# A nanobody against an IclR family regulator

A phenylalanine on a target strand sits at the heart of this site, with isoleucines nearby and helices bearing lysines and glutamates to either side. The target is an IclR family transcriptional regulator domain-containing protein from Fusobacteriaceae, and the binder is a 116-residue nanobody, numbered sequentially along its chain. All structures and binding outcomes here were computed, and none was measured in an assay.

Target sequence: MKALYIYLEELSLKFKETFKVSVFDKNKIRVIASVESNDYYKITVPENAIFPLHAGAASKILICQLTEKKLNSLLPETLPKYTENTITSRDILKKELFKVNIKKIAFDNMEHSNTISAVAIPIYDKNNKIIAALSCPFFSNNTNESHINEIIIAMKDISEKISTTLINMSF

Starting nanobody: EVKLVESGGGLVQPGGSLRLSCAASGSAVSNLQVGWYRQTPGKQRDLVADIQPVGILIYGDSVKGRFTISRDNTKNTVYLQMNSLKPEDTAVYYCYGQDYKRVEYWGQGTQVTVSS

Here is the predicted structure of the unmutated complex.
Amino acid sequence: MKALYIYLEELSLKFKETFKVSVFDKNKIRVIASVESNDYYKITVPENAIFPLHAGAASKILICQLTEKKLNSLLPETLPKYTENTITSRDILKKELFKVNIKKIAFDNMEHSNTISAVAIPIYDKNNKIIAALSCPFFSNNTNESHINEIIIAMKDISEKISTTLINMSF
Amino acid sequence: EVKLVESGGGLVQPGGSLRLSCAASGSAVSNLQVGWYRQTPGKQRDLVADIQPVGILIYGDSVKGRFTISRDNTKNTVYLQMNSLKPEDTAVYYCYGQDYKRVEYWGQGTQVTVSS
Repeated sequence: MKALYIYLEELSLKFKETFKVSVFDKNKIRVIASVESNDYYKITVPENAIFPLHAGAASKILICQLTEKKLNSLLPETLPKYTENTITSRDILKKELFKVNIKKIAFDNMEHSNTISAVAIPIYDKNNKIIAALSCPFFSNNTNESHINEIIIAMKDISEKISTTLINMSF
Repeated sequence: EVKLVESGGGLVQPGGSLRLSCAASGSAVSNLQVGWYRQTPGKQRDLVADIQPVGILIYGDSVKGRFTISRDNTKNTVYLQMNSLKPEDTAVYYCYGQDYKRVEYWGQGTQVTVSS
């Protein structure tokens, strides 16, 4: 656990952003660790926060390898709308998840909140199974392409260390 | 109505270079996820590269390090610079776009042939 927070803190200090690790646990998206930036205007993510399955970058990462049968059991055909950008069709969501699994990255374009976007990558075990999502929520109007691409590179660079830590924690 | 028009395909020798262009109309290219897929006869379309509205770049494994996707917002155009071309890069290259409502747009395709 301490090592996980050390890695998230390293990212947060370097980029001045919030970073979190989420898992798919008991059919829910649960945040297991979060480090917030020290900035006055910051995105707050409580530990153990629960997120919608269909709205959020981490959510899409965590469910993109679920079977169609499992997805149908978890999600109605019409999905709750939070913003104009929310995916509200289960069939459209399945197409998005297929692309997420191929690209190994997910993007939340104000799909849960009108002011917050996010990027997420999978954390794999040794069998290429997704065991967690590493994600960075950010204010949609206060970022640029170089910043987000550097964050993605840094998240990928640290992902193996996070994987090792999580495997040792019996998650 | 969003339309995507590809250009720049052709015949090139192994080791050569080509630049593909995808001109967009009906929407600013910066508001779309825009990218390139390629298809050989009898096979599924494979992701080559794409660029998200916020500038996140994604590359297929077989082209990483050789191909570069870029966007010119003033020309409303996305480019694919293809270097160190190999015979296995021979395919029809399709420009692909997606808006925030997940509506998909496809170009007509441009043939790239890498042959000695």

In the starting model, the nanobody's CDR2 lay across the target's F107 and reached the helix bearing E145, I148 and N149. CDR3 met the target's N85, I87 and I92 and the charged E96, K99 and E111. Every change below was made to the nanobody.

## Round 1: V54F

V54, in CDR2, rested against the target's F107. With phenylalanine there, predicted affinity was much higher, and the variant became the current lead.

The ring reached the target's S117, F138, S140, T143 and I148. It probably filled a partly hydrophobic recess that valine was too short to occupy, outweighing the loss of backbone hydrogen bonds to the target's N149 and a salt bridge to its E145.

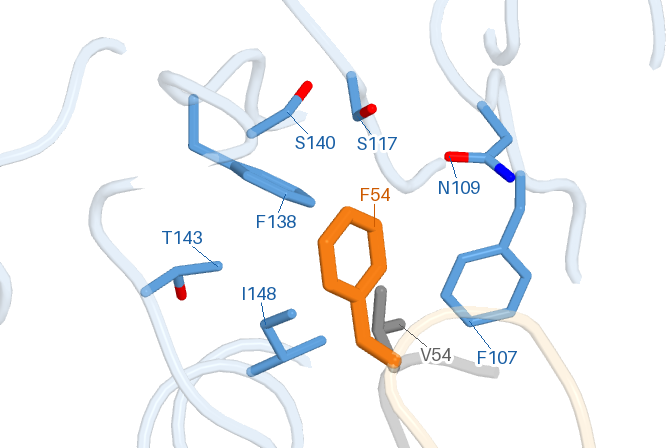
V54F beside the target's F107, F138 and I148, with the old side chain gray, the new one orange and target residues blue. Dashes in these pictures mark polar contacts in a single prediction; the text follows the consensus of the predictions, so the two can differ.

## Round 2: I56A and R102K

I56, in CDR2, touched the target's F107, E145 and I148. R102, in CDR3, lay against the target's I87 and I92, hydrogen-bonded to its N85 backbone and paired with its E111. The double change scored above the current lead and replaced it.

A56 still touched F107 and I148, and the backbone of nanobody residues 55 and 57 regained its hydrogen bonds to N149. K102 gave up N85 but bridged to both E96 and E111. Alanine may have let CDR2 settle closer, although either change could account for the gain.

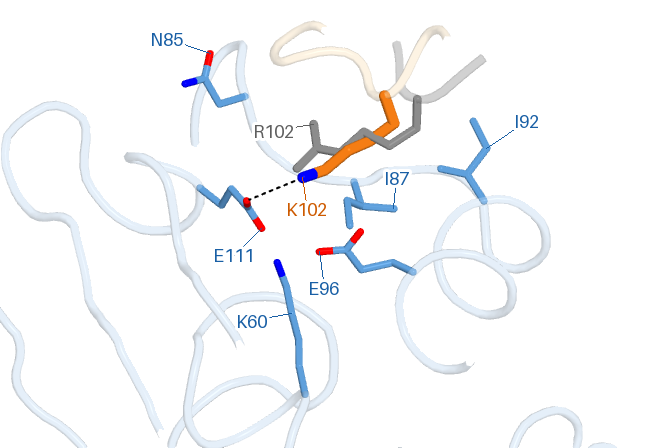
R102K among the target's I87, I92, E96 and E111.

## Round 3: F54Y and K102L

In the current lead, F54 nestled among the target's F107, N109, S117, F138 and I148, while K102 paired with the target's E96 and E111. Together these changes were predicted to impair binding severely.

No reliable pose emerged, so any explanation is tentative. Leucine could not form the salt bridges, and tyrosine may have brought a hydroxyl into poorly suited surroundings.

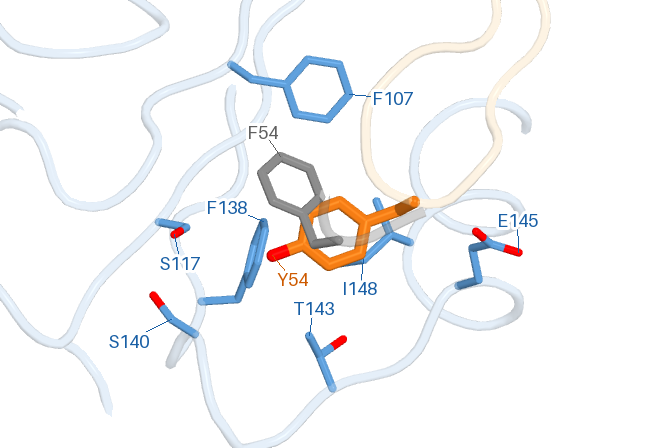
F54Y with the target's F107, S117, F138 and I148.

## Round 4: Q52S and L57I

Both positions are in CDR2: Q52 leaned on the target's F107, and L57 met the target's N149 through packing and a backbone hydrogen bond. This variant ranked far worse than the current lead.

S52 had no lasting contact, whereas I57 preserved the interactions with N149. Serine's shorter reach may have mattered, but so may the effect of a beta-branched isoleucine on the loop.

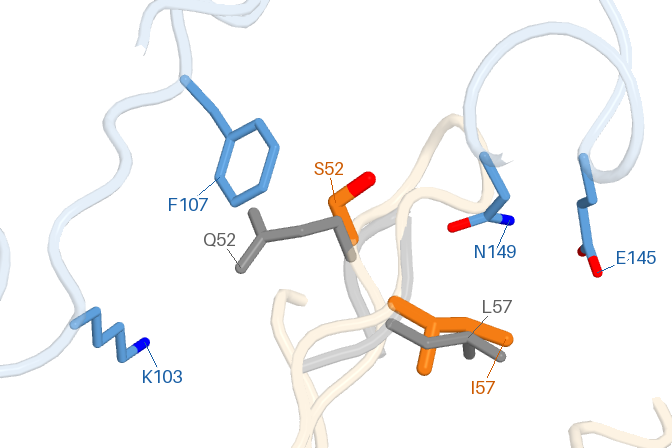
Q52S and L57I near the target's F107 and N149.

## Round 5: I51L and G55S

In CDR2, I51 only grazed the target's E145, and G55 hydrogen-bonded through its backbone to the target's N149. Predicted affinity was much lower for the pair.

L51 drifted out of contact, while S55 kept the hydrogen bond and pressed against E145. The contacts offer no clear explanation, though glycine may permit a turn that other residues strain.

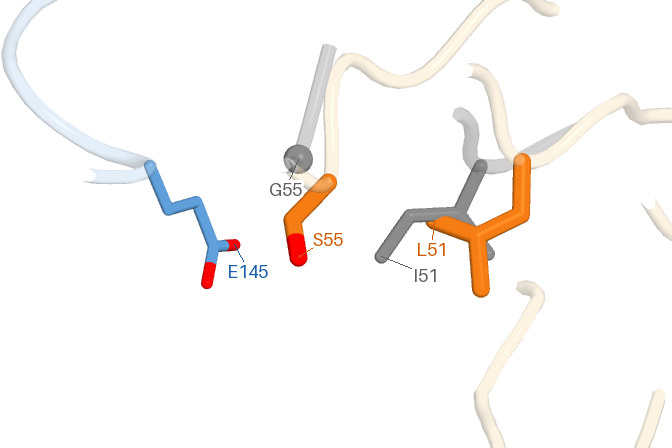
I51L and G55S beside the target's E145.

## Round 6: F54Y and Y96H

F54 occupied its recess by the target's F138, and Y96, in CDR3, hydrogen-bonded to the target's K99. The combination scored well below the current lead.

Y54 stayed near F107, F138 and I148 and reached T143, but no longer touched N109 or S117. H96 made no consistent contact, and the nanobody's L57 lost its hydrogen bond to N149. Either a displaced ring or histidine's shorter reach could have been responsible.

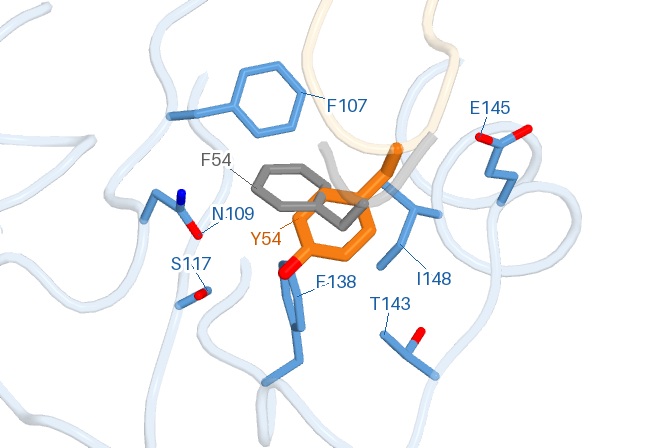
F54Y among the target's F107, F138, T143 and I148.

## Round 7: Y96R

Here Y96, the hydrogen-bond partner of the target's K99, was changed alone. Arginine was expected to reduce affinity sharply.

The complex could not be modelled with confidence. Like histidine, arginine lacks the hydroxyl that met K99, and it would also bring positive charge toward that lysine.

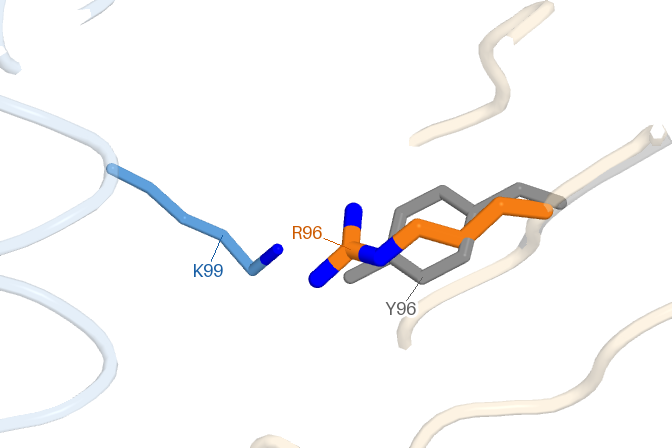
Y96R next to the target's K99.

## Round 8: Q52S and Y100K

Q52 lay on the target's F107, and Y100, in CDR3, covered the target's loop residues E84 and N85. The variant ranked worse, though by less than the Q52S pairing in round 4.

This time S52 did touch F107, but K100 found no stable partner despite the nearby glutamate, and CDR2 lost its backbone hydrogen bonds to N149. A flexible lysine may be a poor substitute for a flat ring here, although Q52S could share the blame.

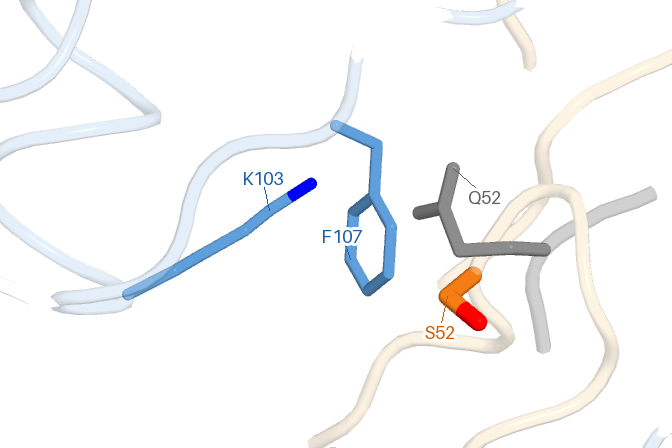
Q52S near the target's K103 and F107.

## Round 9: Y96R and Y100T

These CDR3 tyrosines had met the target's K99 and its E84–N85 loop, respectively. Replacing both gave a score far below the current lead's.

R96 lay against K99 with the target's K103 also close, supporting the charge repulsion suspected in round 7. T100 merely brushed the target's N85 and N109, so lost ring packing may have added to the cost.

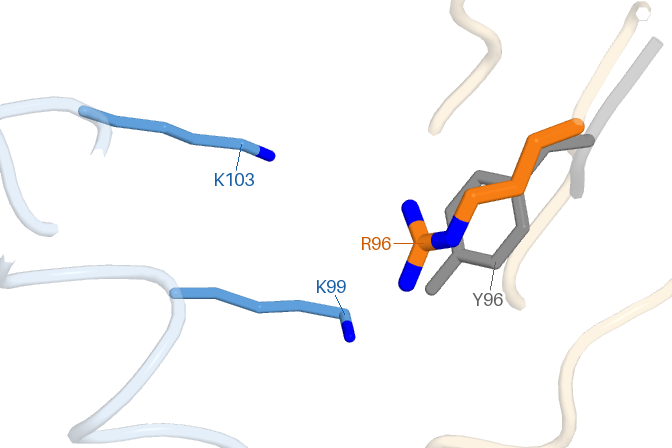
Y96R beside the target's K99 and K103.

## Round 10: G55D

G55 had contributed a backbone hydrogen bond to the target's N149. Aspartate in its place was predicted to impair binding greatly.

D55 sat against the target's E145, acid beside acid, and the hydrogen bond disappeared, as did the one from the nanobody's Y96 to K99. Serine had also met E145, so this position may have little room for any side chain, with repulsion an extra penalty for aspartate.

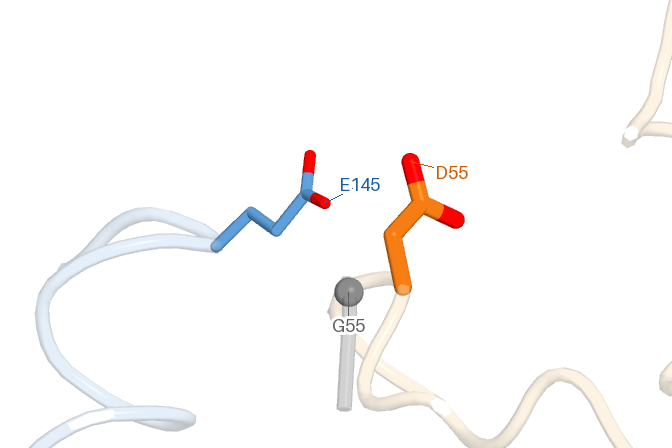
G55D next to the target's E145.

## Round 11: D50L and L57P

D50, in CDR2, formed a salt bridge with the target's K103, and L57 bonded through its backbone to the target's N149. Predicted affinity fell steeply with these changes.

There was no dependable pose to inspect. Leucine would remove the charge partner of K103, and proline, which lacks a backbone NH, could disrupt the loop's shape and hydrogen bonding.

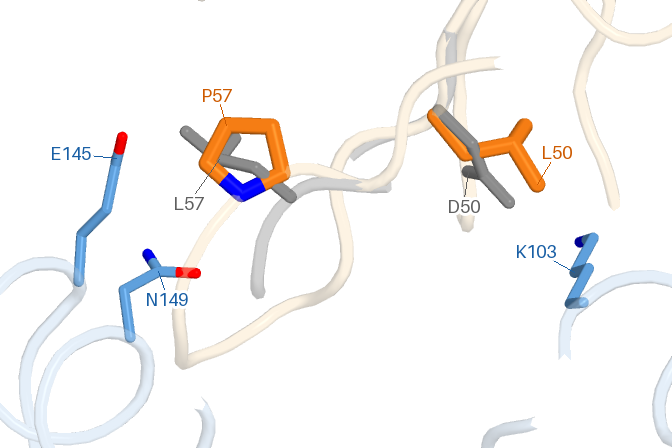
D50L and L57P laid onto the earlier design's pose, with the target's K103, E145 and N149.

## Round 12: Q33E and I58G

Q33, in CDR1, scarcely reached the target's K103, while I58, in CDR2, packed against the target's I105 and F107. The pair was expected to enhance affinity, and this design became the current lead.

E33 formed a salt bridge with the target's K99, despite lying near its E96. G58 made only glancing contact, but the nanobody's framework L47 now packed against the target's K99 and I102. The nanobody's K102 and E104 lost their bridges to E96 and K99, respectively. The new acid may have suited the lysine-rich helix, or less bulk may have allowed a closer approach; the two were not tested apart.

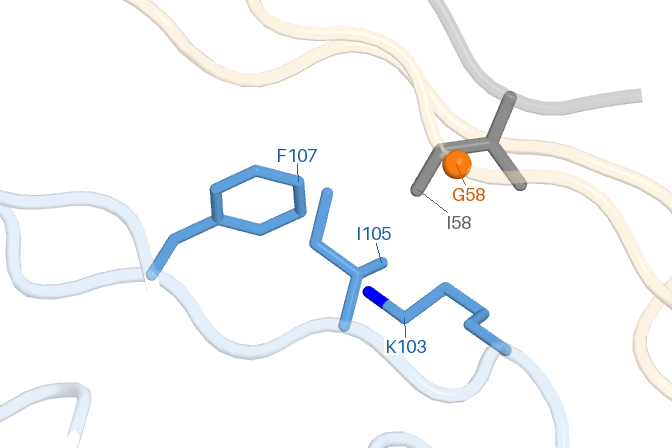
I58G near the target's K103, I105 and F107.

## Round 13: P53L and L57H

In CDR2, P53 just reached the target's N109, and L57 held the target's N149. The resulting variant ranked much worse than the current lead.

L53 packed against F107 and N109, but H57 lost its hold and the pose shifted, with the nanobody's E33 swapping the target's K99 for K103. One or both changes may have altered how CDR2 was seated.

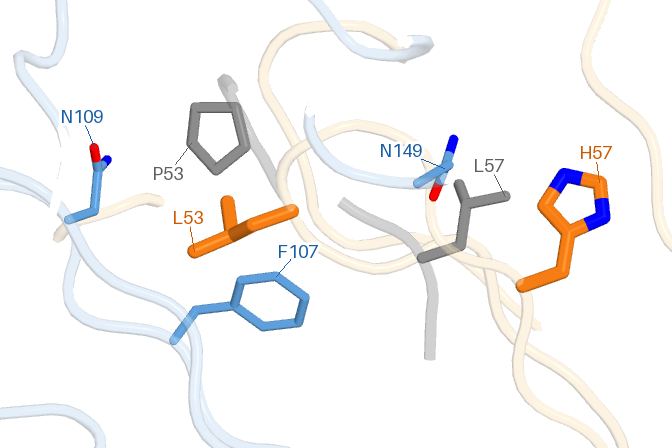
P53L and L57H with the target's F107, N109 and N149.

## Round 14: Q52F

Q52 still rested on the target's F107. With phenylalanine at this position, predicted affinity was far lower.

F52 spread across the target's K103, I105 and F107, but the nanobody's L47, D50 and A56 lost packing against K99, K103 and F107, respectively. The ring seems to have gained its contacts at its neighbors' expense.

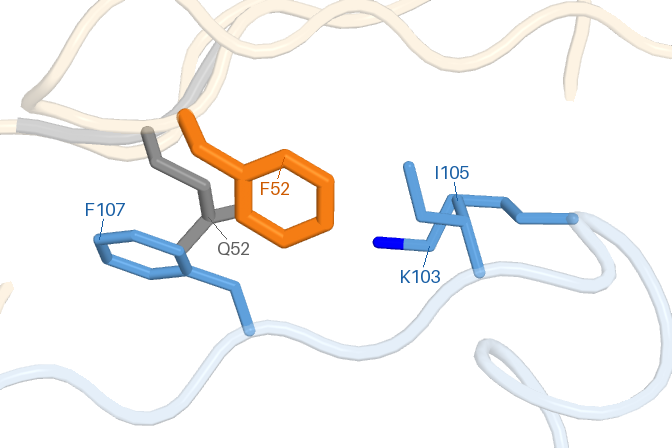
Q52F against the target's K103, I105 and F107.

## Round 15: Q52I

The same glutamine on the target's F107 was next changed to isoleucine. This scored far below the current lead.

I52 also touched K103, I105 and F107, while CDR2 lost its backbone hydrogen bonds to N149. Taken with serine and phenylalanine, this suggests that glutamine's long, flexible, polar side chain fitted the space without disturbing the loop.

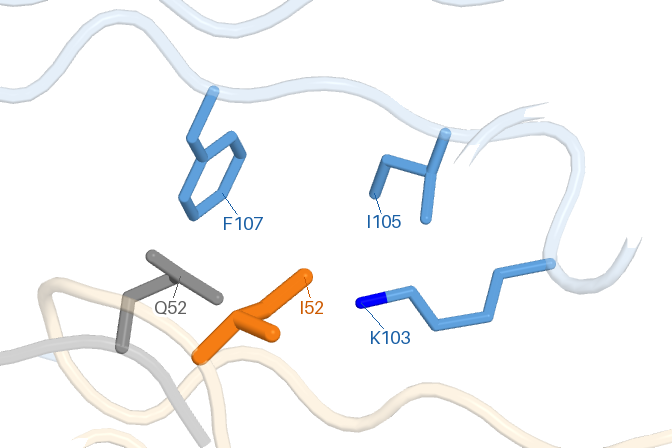
Q52I against the target's K103, I105 and F107.

## Round 16: A56L

A56 made a small contact with the target's F107. Enlarging it to leucine was expected to reduce affinity substantially.

L56 reached no additional target residue, and the nanobody's L57 lost its hydrogen bond to N149. As with the original isoleucine, bulk here may have held the loop away from the helix.

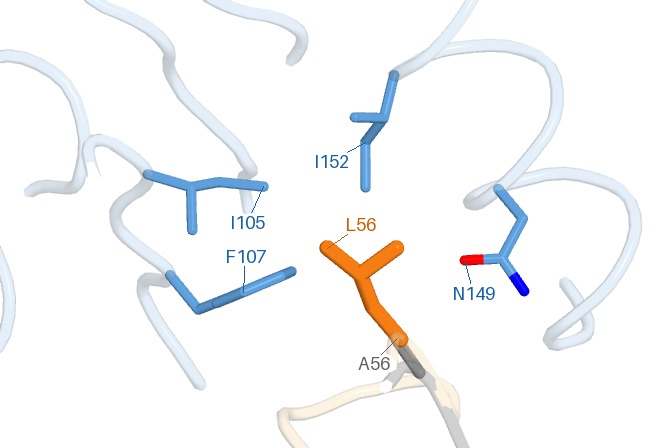
A56L, with the old binder laid onto the new pose, near the target's F107, N149 and I152.

## Round 17: A56T and K102R

A56 touched the target's F107, and K102 lay along the target's I87 and I92 while pairing with its E111. The double change ranked far worse.

T56 added packing on I152 and a hydrogen bond to N149. R102 added a bridge to E96 but sat near the target's positive K60, and the nanobody's F54 lost contact with N109. The contacts do not readily explain so large a drop, but it agreed with round 2 in favoring alanine and lysine together.

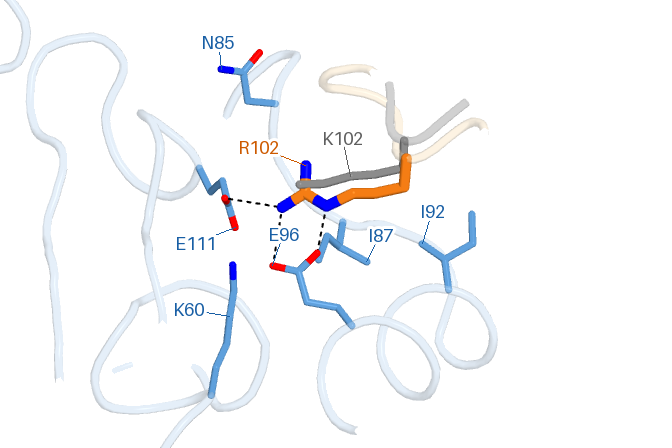
K102R among the target's K60, I87, I92, E96 and E111.

## The best design

The round 12 design was the overall best, carrying Q33E, V54F, I56A, I58G and R102K. It ranked far better than the start, and its interface was predicted with confidence.

Final nanobody: EVKLVESGGGLVQPGGSLRLSCAASGSAVSNLEVGWYRQTPGKQRDLVADIQPFGALGYGDSVKGRFTISRDNTKNTVYLQMNSLKPEDTAVYYCYGQDYKKVEYWGQGTQVTVSS

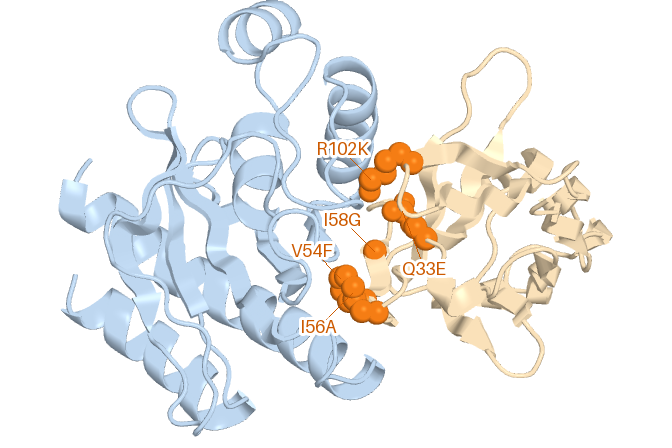
The whole final complex, with the target pale blue, the binder pale orange and side chains that differ from the start as orange spheres.

## What this target wants

The predictions favor a compact CDR2 presenting phenylalanine at nanobody position 54 to the target's F107, N109, S117 and F138. Around it, they favor glutamine at 52, glycine at 55, alanine at 56 and leucine at 57, with the backbone hydrogen-bonded to the target's N149.

Facing the target's K99 and K103, the favored arrangement uses the acids E33 and D50, with L47 for packing and Y96 retained. In CDR3, it has Y100 over the target's E84–N85 loop and K102 running past I87 and I92 to E111. Support for E33, D50, L57, G58, Y100 and K102 came only from paired changes, so it is less certain.

The models argue against positive charge at nanobody position 96, negative charge at 55, and added hydrophobic bulk at 52 or 56. Extra contacts often came with lower predicted affinity, particularly when neighboring residues lost their own hold on the target.